Antibody variants against a bacteriophage protein

An arginine in a loop of the target, a bacteriophage protein, sits between the two chains of an antibody Fv and touches both. Nearby loops and a helical stretch complete the site. All structures and outcomes here are predicted by a model, and none is measured.

Target: MKIVTRMEAAKSGLNRFYTGKPCRNGHIAERYVINGTCVECANNSAKRHSNEFVMALRAAQGDV

Starting Fv: VH: QITLKESGPTLVKPTQTLTLTCTVSGFSLTSYNVNWIRQPPGKALEWLGVISHLGQKFYNAAFMSRLTITKDNSKNQVVLTMNNMDPVDTATYYCARDPDPNSGSELDYWGQGTLVTVSS VL: DIQMTQSPSSLSASVGDRVTITCKASQDIDYLLAWYQQKPGKAPKLLIYDAYFRHTGVPDRFSGSGYGTDFTFTISSLQPEDIATYFCQQSSLDEDTFGQGTKLEIK

The two are predicted to dock like this:
């Protein structure tokens, strides 16, 4: 991953940037330009929520 | 049994350096992140910083110039050092564990806290 | 630096009432928000993580919701033991920020 600043990435029209160091959770990952959030942290959170919505949909449809 | 316990002085004079030790038990500092948080009497919680399971350090920008967090994995100790203490720094200081360094931070175990009073 | 604005600062409610507390982030924090309960003289206790998920052992009357900047914490039927101050916490960056707290009292 190439190191660019958040502002450089934004000016280049990119959606992500890499700081050159791991996040607080040890992920060697890019960050979103919009909010600075570690992409891997956000993906792990999204996986939890995808499972919750799948379970809620199954319950509503009677498919357990 | 997972525990964290803060220890150190309870009375500090203005301009002095505060050193607090968080002694942990029941988990490894190589697997979990440890945070420092403080709370002035009757006021909101204020996050000070974190030392990650990998030894990386992140600090609240407001305290960054006078704050240091270190750890000794083999002694199960995390140490907070805060320089140039002032009466506004009077607070209860907590250490707390982040249970799973997969996303964000959620602090599932806290120490009981230690009140540090800064006065002449 | 992300600021968290919690509303209301305090409230009184009766046993059995539905209680709602909100937190607003100064920027998009995805789902990366936790809720804590703190009783006088005690350390905070984690209730909700990742905006939605109850921590182990937390009663199901406690719930959370939200995404982005607007988050809600709900107690579906207030119990006497729920007297406490409640805090939200964002963790979307390498730094955490707590809301200023909501003091909940029973009428």
């Amino acid at each position: 991953m190439k190191i660019v600043t958040r502002m450089e990435a934004a000016k280049s029209g990119l959606n992500r940037f890499y700081t050159g160091k791991p996040c607080r959770n040890g992920h060697i990952a890019e960050r979103y330009v919009i909010n600075g959030t570690c992409v891997e942290c956000a993906n792990n959170s999204a996986k939890r929520h995808s499972n919750e919505f799948v379970m809620a949909l199954r319950a509503a449809q009677g498919d357990v | 049994q997972i525990t964290l316990k803060e220890s150190g002085p309870t009375l500090v004079k203005p301009t002095q350096t505060l050193t607090l030790t968080c002694t942990v038990s029941g988990f490894s500092l190589t697997s979990y992140n440890v945070n420092w948080i403080r709370q002035p009497p009757g006021k909101a919680l204020e996050w000070l910083g974190v030392i990650s399971h990998l030894g990386q350090k992140f600090y609240n920008a407001a305290f960054m110039s006078r704050l240091t967090i270190t750890k000794d994995n083999s002694k199960n100790q995390v140490v907070l050092t805060m320089n140039n203490m002032d009466p506004v720094d009077t607070a209860t200081y907590y250490c707390a564990r982040d249970p799973d360094p997969n996303s964000g931070s959620e602090l599932d175990y806290w120490g009981q806290g230690t009140l540090v009073t800064v006065s002449s | 630096d992300i600021q968290m604005t919690q509303s209301p600062s305090s409230l009184s409610a009766s046993v059995g009432d539905r209680v709602t507390i909100t937190c607003k982030a100064s920027q998009d924090i995805d789902y990366l928000l936790a809720w804590y309960q703190q009783k006088p003289g005690k350390a905070p206790k984690l209730l909700i993580y990742d905006a939605y998920f109850r921590h182990t052992g937390v009663p199901d009357r406690f719930s959370g919701s939200g995404y982005g900047t607007d988050f809600t914490f709900t107690i579906s039927s207030l119990q006497p033991e729920d007297i406490a101050t409640y805090f939200c916490q964002q963790s979307s960056l390498d730094e955490d920020t707590f809301g200023q707290g909501t003091k909940l009292e029973i009428k």

Numbering is sequential along each chain. Antibody residues carry VH or VL, and residues without a prefix belong to the target. At the start, the arginine, R24, forms a salt bridge with VL D96, while VL D50 meets S45, R48 and H49 on the helix. Each candidate is made from the incumbent, the best design so far, and its changes are kept only if it takes the incumbent's place.

(1) What follows from changing S to F at position 92 of VL, in CDR-L3? The change is predicted to diminish binding. The serine's backbone hydrogen-bonds to T37, but the phenylalanine candidate cannot be placed reliably on the target. The ring may be too bulky here, though there are no dependable contacts to confirm it.

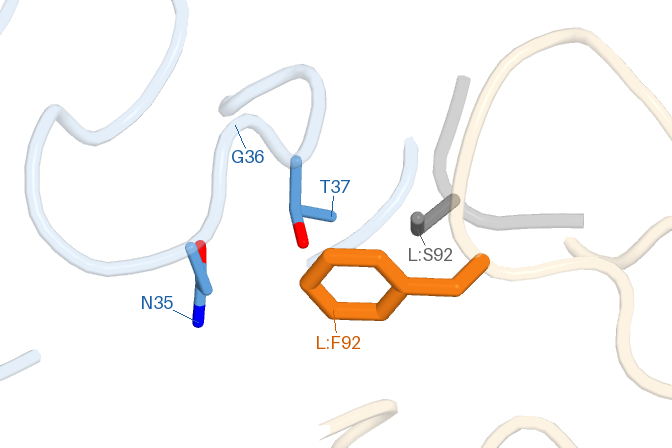
VL S to F at position 92 is shown near N35, G36 and T37, with the old side chain gray, the new one orange and target residues blue. The close-ups each come from a single predicted structure, whose polar contacts are dashed; the discussion ignores those that don't recur across predictions.

(2) How does L to F at position 32 of VL, in CDR-L1, fare? Predicted binding stays about level. Leucine only grazes T37 and S45, whereas the ring rests against both and A42. VH loses contacts with R24, N25 and G26, which may offset the gain.

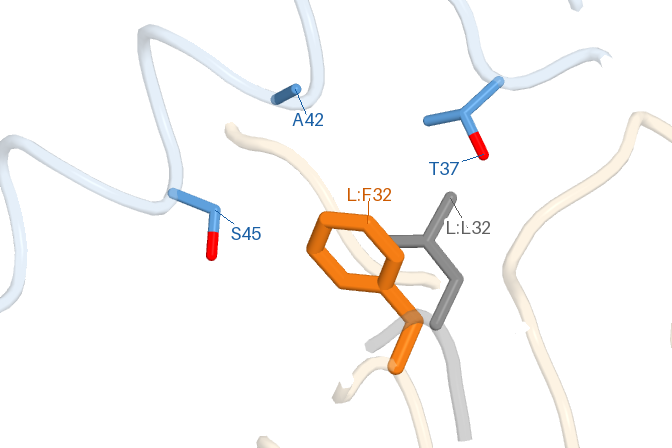
VL L to F at position 32 is shown with T37, A42 and S45.

(3) What if VH takes L to S at position 54, in CDR-H2, and S to E at position 105, in CDR-H3? The pair is predicted to leave binding much as it is. Leucine's packing on G26 and serine's faint touch on R24 disappear, and neither replacement holds a contact. Those interactions may matter little, or a new salt bridge from VH D98 to R24 may compensate.

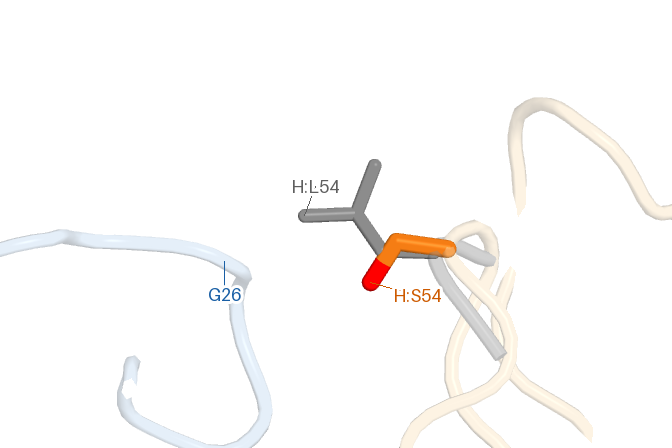
VH L to S at position 54 is shown with G26.

(4) What comes of two amides in VL, Y to N at position 31 in CDR-L1 and L to Q at position 93 in CDR-L3? Little difference in binding is expected. Both preserve the old packing, on H49 and G36 respectively. Asparagine adds hydrogen bonds to S45 and H49, and glutamine to the N35 backbone, but these may only repay the cost of shedding water.

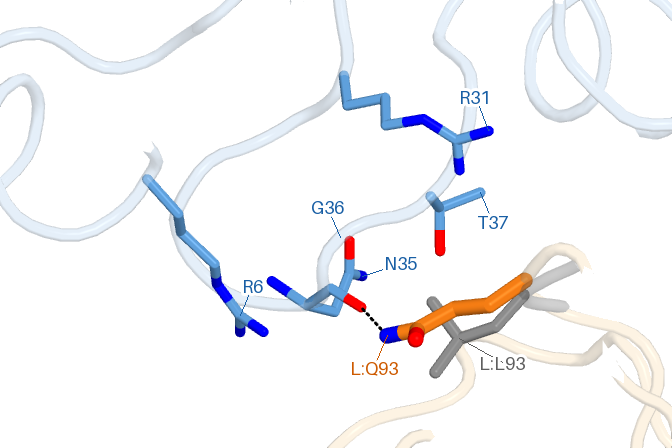
VL L to Q at position 93 is shown with N35, G36 and T37.

(5) How does VH respond to S to N at position 52, in CDR-H2, with G to H at position 104, in CDR-H3? This candidate is predicted to boost binding greatly and becomes the incumbent. Asparagine hydrogen-bonds to the backbone of R24, a residue the serine hardly reaches. Glycine's backbone bond to N25 gives way to one with S45, and the histidine lies against T37 and C41. The ring plausibly fills empty space, but this comparison cannot divide the credit between the changes.

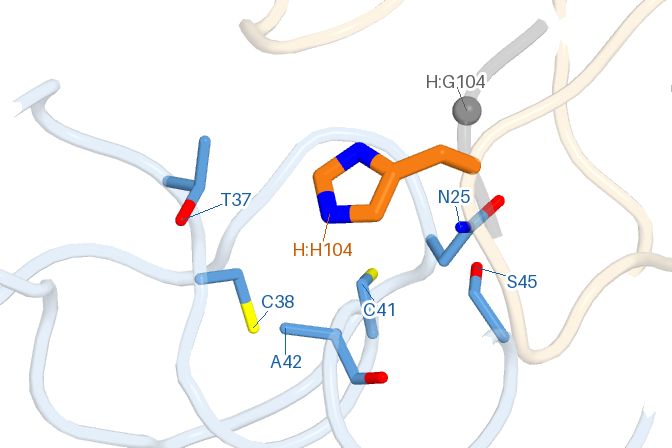
VH G to H at position 104 is shown with N25, T37, C41 and S45.

(6) What does S to L at position 92 of VL do? It is predicted to boost binding and is carried forward. In the incumbent, serine only brushes T37. Leucine packs against N35 and T37 and makes a backbone hydrogen bond to T37, while VH H104 gains hydrogen bonds to T37 and S45. A flexible aliphatic side chain seems to fit where the rigid phenylalanine does not.

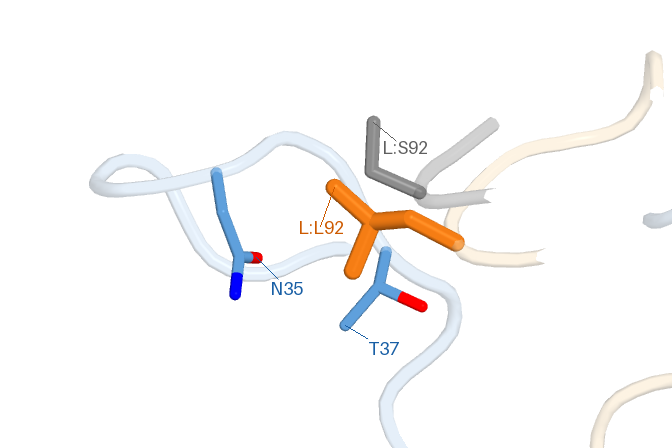
VL S to L at position 92 is shown with N35 and T37.

(7) What is the effect of D to L at position 96 of VL, in CDR-L3? Computed binding holds steady, so aspartate stays. Its salt bridge to R24 becomes a packing contact in the candidate. VH D98 and VH S105 take up polar contacts with the arginine, which probably covers the loss.

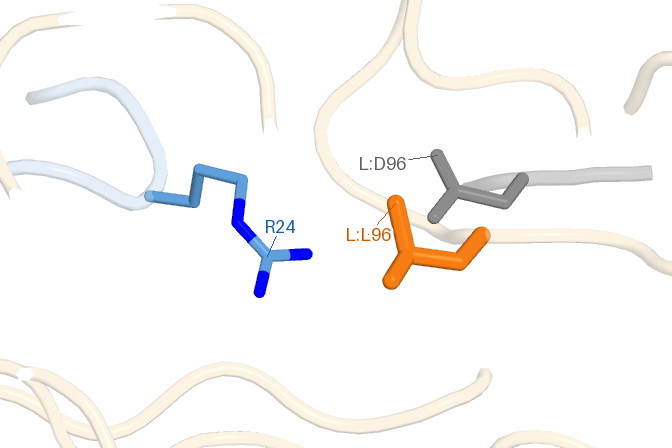
VL D to L at position 96 is shown with R24.

(8) Does V to E at position 50 of VH, in CDR-H2, alter anything? No clear shift in binding is predicted. Glutamate turns valine's marginal contact with R24 into a salt bridge. Since the arginine already pairs with VL D96, another acid may have little to add.

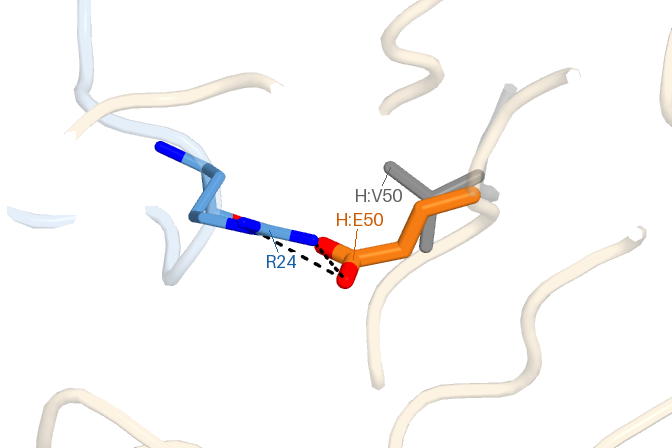
VH V to E at position 50 is shown with R24.

(9) How does D to W at position 100 of VH, in CDR-H3, compare? It roughly matches the incumbent in modelled binding. Tryptophan lies against R48, which the aspartate scarcely meets, but VH E106 loses its salt bridge to that arginine. One interaction appears to be traded for another.

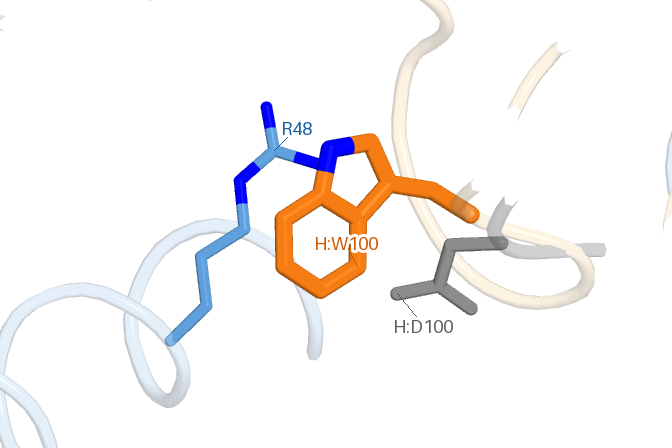
VH D to W at position 100 is shown with R48.

(10) What about L to T at position 92 of VL? Threonine is predicted to diminish binding. It still touches T37 but lacks leucine's packing on N35 and backbone bond to T37, and VH H104 also loses its hydrogen bond to T37. The shorter, beta-branched side chain probably cannot span this patch.

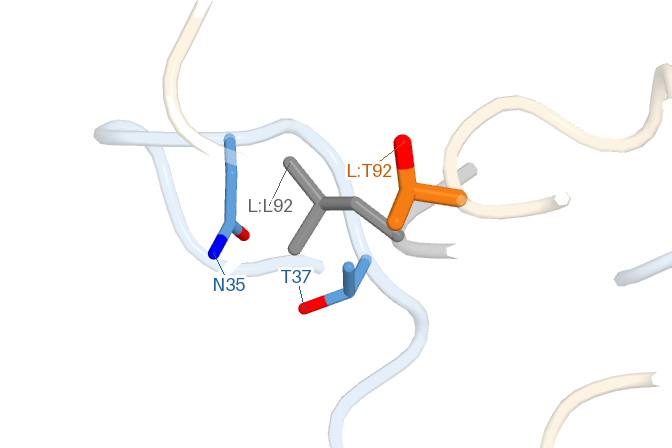
VL L to T at position 92 is shown with N35 and T37.

(11) What happens with H to I at position 104 of VH and Q to H at position 27 of VL, in CDR-L1? Together they are predicted to diminish binding. Isoleucine keeps the C41 contact and the backbone bond to S45, but cannot make histidine's side-chain hydrogen bonds to T37 and S45. The VL change gives up only a faint touch on N35, so the VH change is the likelier cause, though it is not isolated.

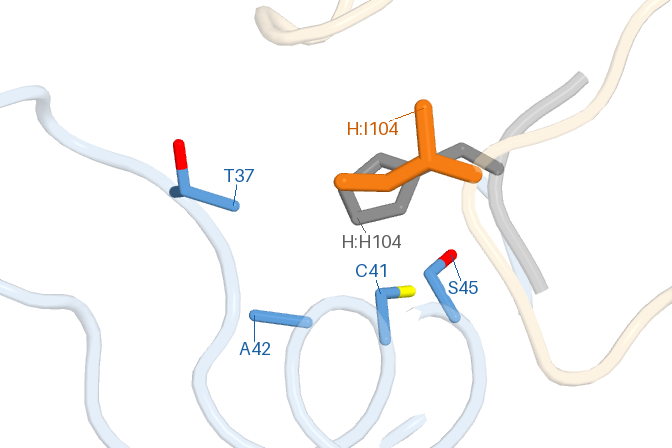
VH H to I at position 104 is shown with T37, C41, A42 and S45.

(12) And if H to I at position 104 of VH comes with D to L at position 96 of VL? This pairing is predicted to diminish binding sharply. Isoleucine touches C41 and S45 with none of histidine's hydrogen bonds, and leucine replaces a salt bridge to R24 with packing. The VL change is neutral alone, which points to the isoleucine or to the two losses compounding.

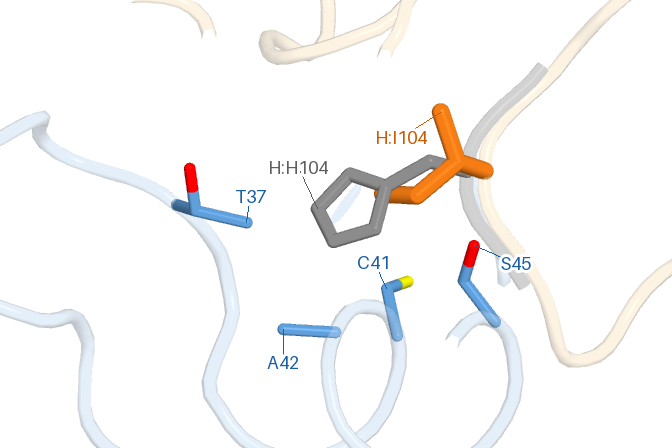
VH H to I at position 104 is shown beside T37, C41, A42 and S45.

(13) Where do H to Q at position 104 and S to D at position 105, both in VH, lead? They are predicted to diminish binding by a wide margin. Glutamine retains the hydrogen bonds to T37 and S45 and the C41 contact, but not the packing on A42. Aspartate skims R48 where serine skims R24. The missing ring or the added charge could matter, but the contacts do not explain so large a drop.

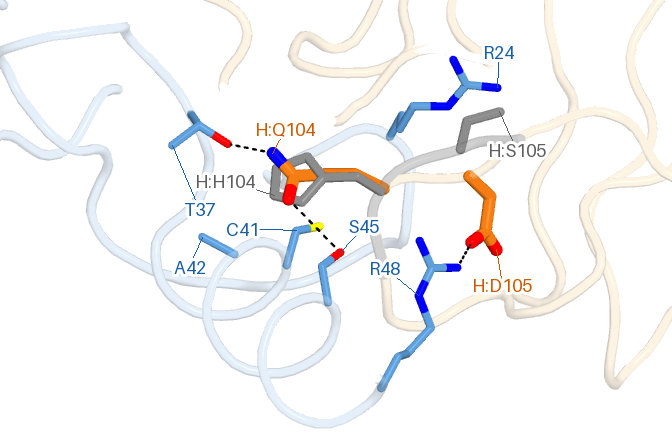
VH H to Q at position 104 and S to D at position 105 are shown with R24, T37, C41, A42, S45 and R48.

(14) What results from D to F at position 50 of VL, in CDR-L2? The change is predicted to boost binding, and the candidate takes over as incumbent. Aspartate's salt bridge to R48 and hydrogen bond to H49 give way to a ring lying across S45, R48 and H49. Covering this helical face seems worth more than those polar bonds, perhaps because acids in VH can still pair with R48.

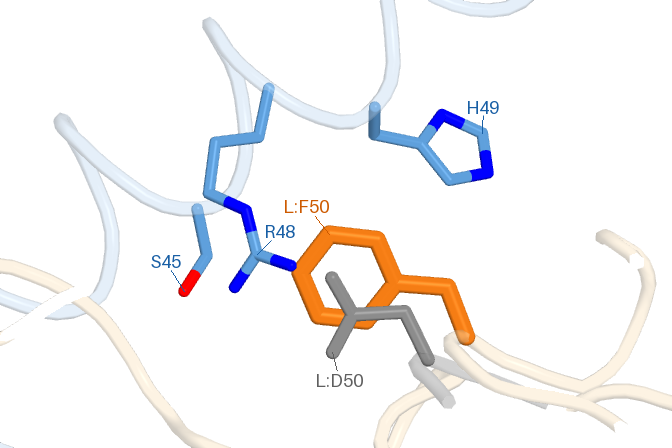
VL D to F at position 50 is shown with S45, R48 and H49.

(15) How does H to E at position 104 of VH turn out? Glutamate is predicted to diminish binding severely. It forms a salt bridge with R48 and hydrogen bonds with S45 and H49, but abandons histidine's contacts with T37, C41 and A42. The new charge pair apparently cannot make up for leaving that surface uncovered.

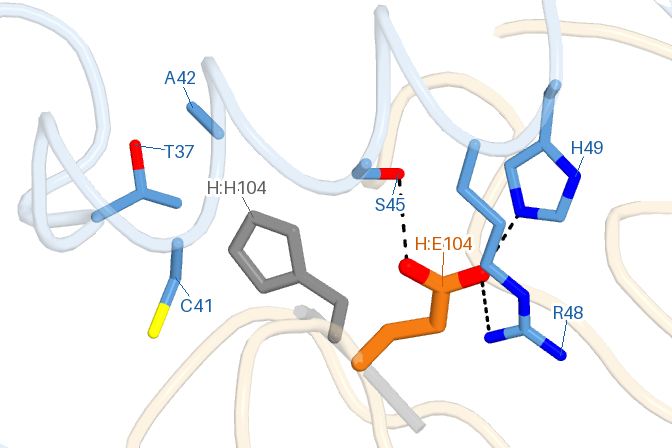
VH H to E at position 104 is shown with T37, C41, A42, S45, R48 and H49.

(16) What does D to L at position 96 of VL do in the present incumbent? Predicted binding is again about the same, and aspartate remains. Leucine packs against R24 in place of the salt bridge, while VH S105 gains a hydrogen bond to it. With VH D98 also engaged, the arginine seems to have enough polar partners.

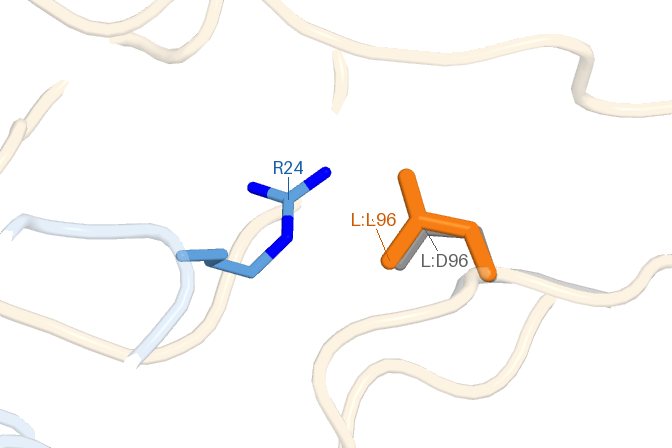
VL D to L at position 96 is shown beside R24.

(17) What if VH takes H to G at position 104? Restoring glycine is predicted to diminish binding. Histidine's contacts with T37 and the helix vanish, leaving a slight touch on N25. Because VH N52 stays in place, this comparison shows that the histidine contributes in its own right.

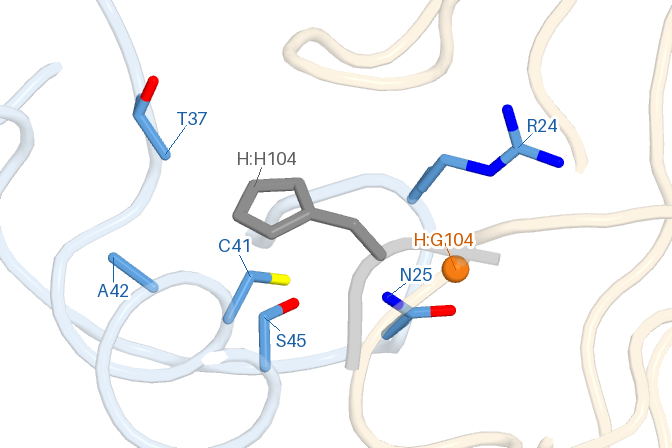
VH H to G at position 104 is shown with N25, T37, C41, A42 and S45.

The best design overall is candidate 14, which is predicted to bind far better than the start and has a confidently modelled interface. It carries S to N at position 52 and G to H at position 104 in VH, with D to F at position 50 and S to L at position 92 in VL.

Final Fv: VH: QITLKESGPTLVKPTQTLTLTCTVSGFSLTSYNVNWIRQPPGKALEWLGVINHLGQKFYNAAFMSRLTITKDNSKNQVVLTMNNMDPVDTATYYCARDPDPNSHSELDYWGQGTLVTVSS VL: DIQMTQSPSSLSASVGDRVTITCKASQDIDYLLAWYQQKPGKAPKLLIYFAYFRHTGVPDRFSGSGYGTDFTFTISSLQPEDIATYFCQQSLLDEDTFGQGTKLEIK

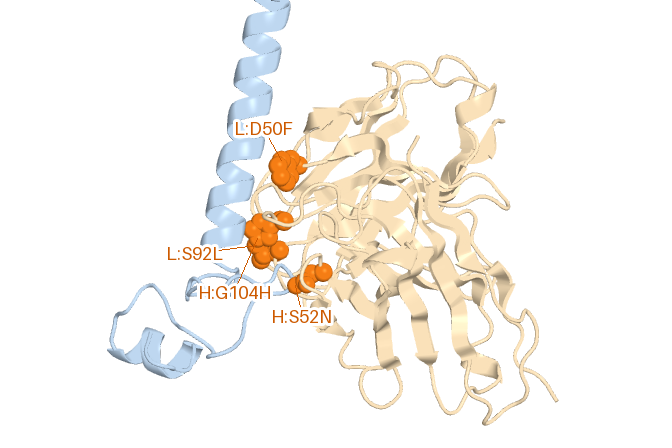
The final complex is shown with the target pale blue, the antibody pale orange and the side chains that differ from the start as orange spheres.

The predictions favor a binder that holds the R24 loop while covering T37 and the adjoining helix. VH position 104 suits histidine, whose ring packs against C41 and A42 while hydrogen-bonding to T37 and S45. VL position 92 suits leucine, an aliphatic side chain long enough to reach both N35 and T37, and VL position 50 suits an aromatic ring across S45, R48 and H49. Around R24, the favored design keeps a mix of acids, amides and packing residues, including VH D98, VH N52 and VH F58, although the separate value of VH N52 is untested.

Extra polar contacts alone bring little predicted benefit: the acid at VL position 96 can give way to leucine, and another acid at VH position 50 adds nothing clear. The predictions argue against phenylalanine or threonine at VL position 92, and against glycine or especially glutamate at VH position 104. Isoleucine and glutamine there also look unfavorable, though each is seen only alongside a second change.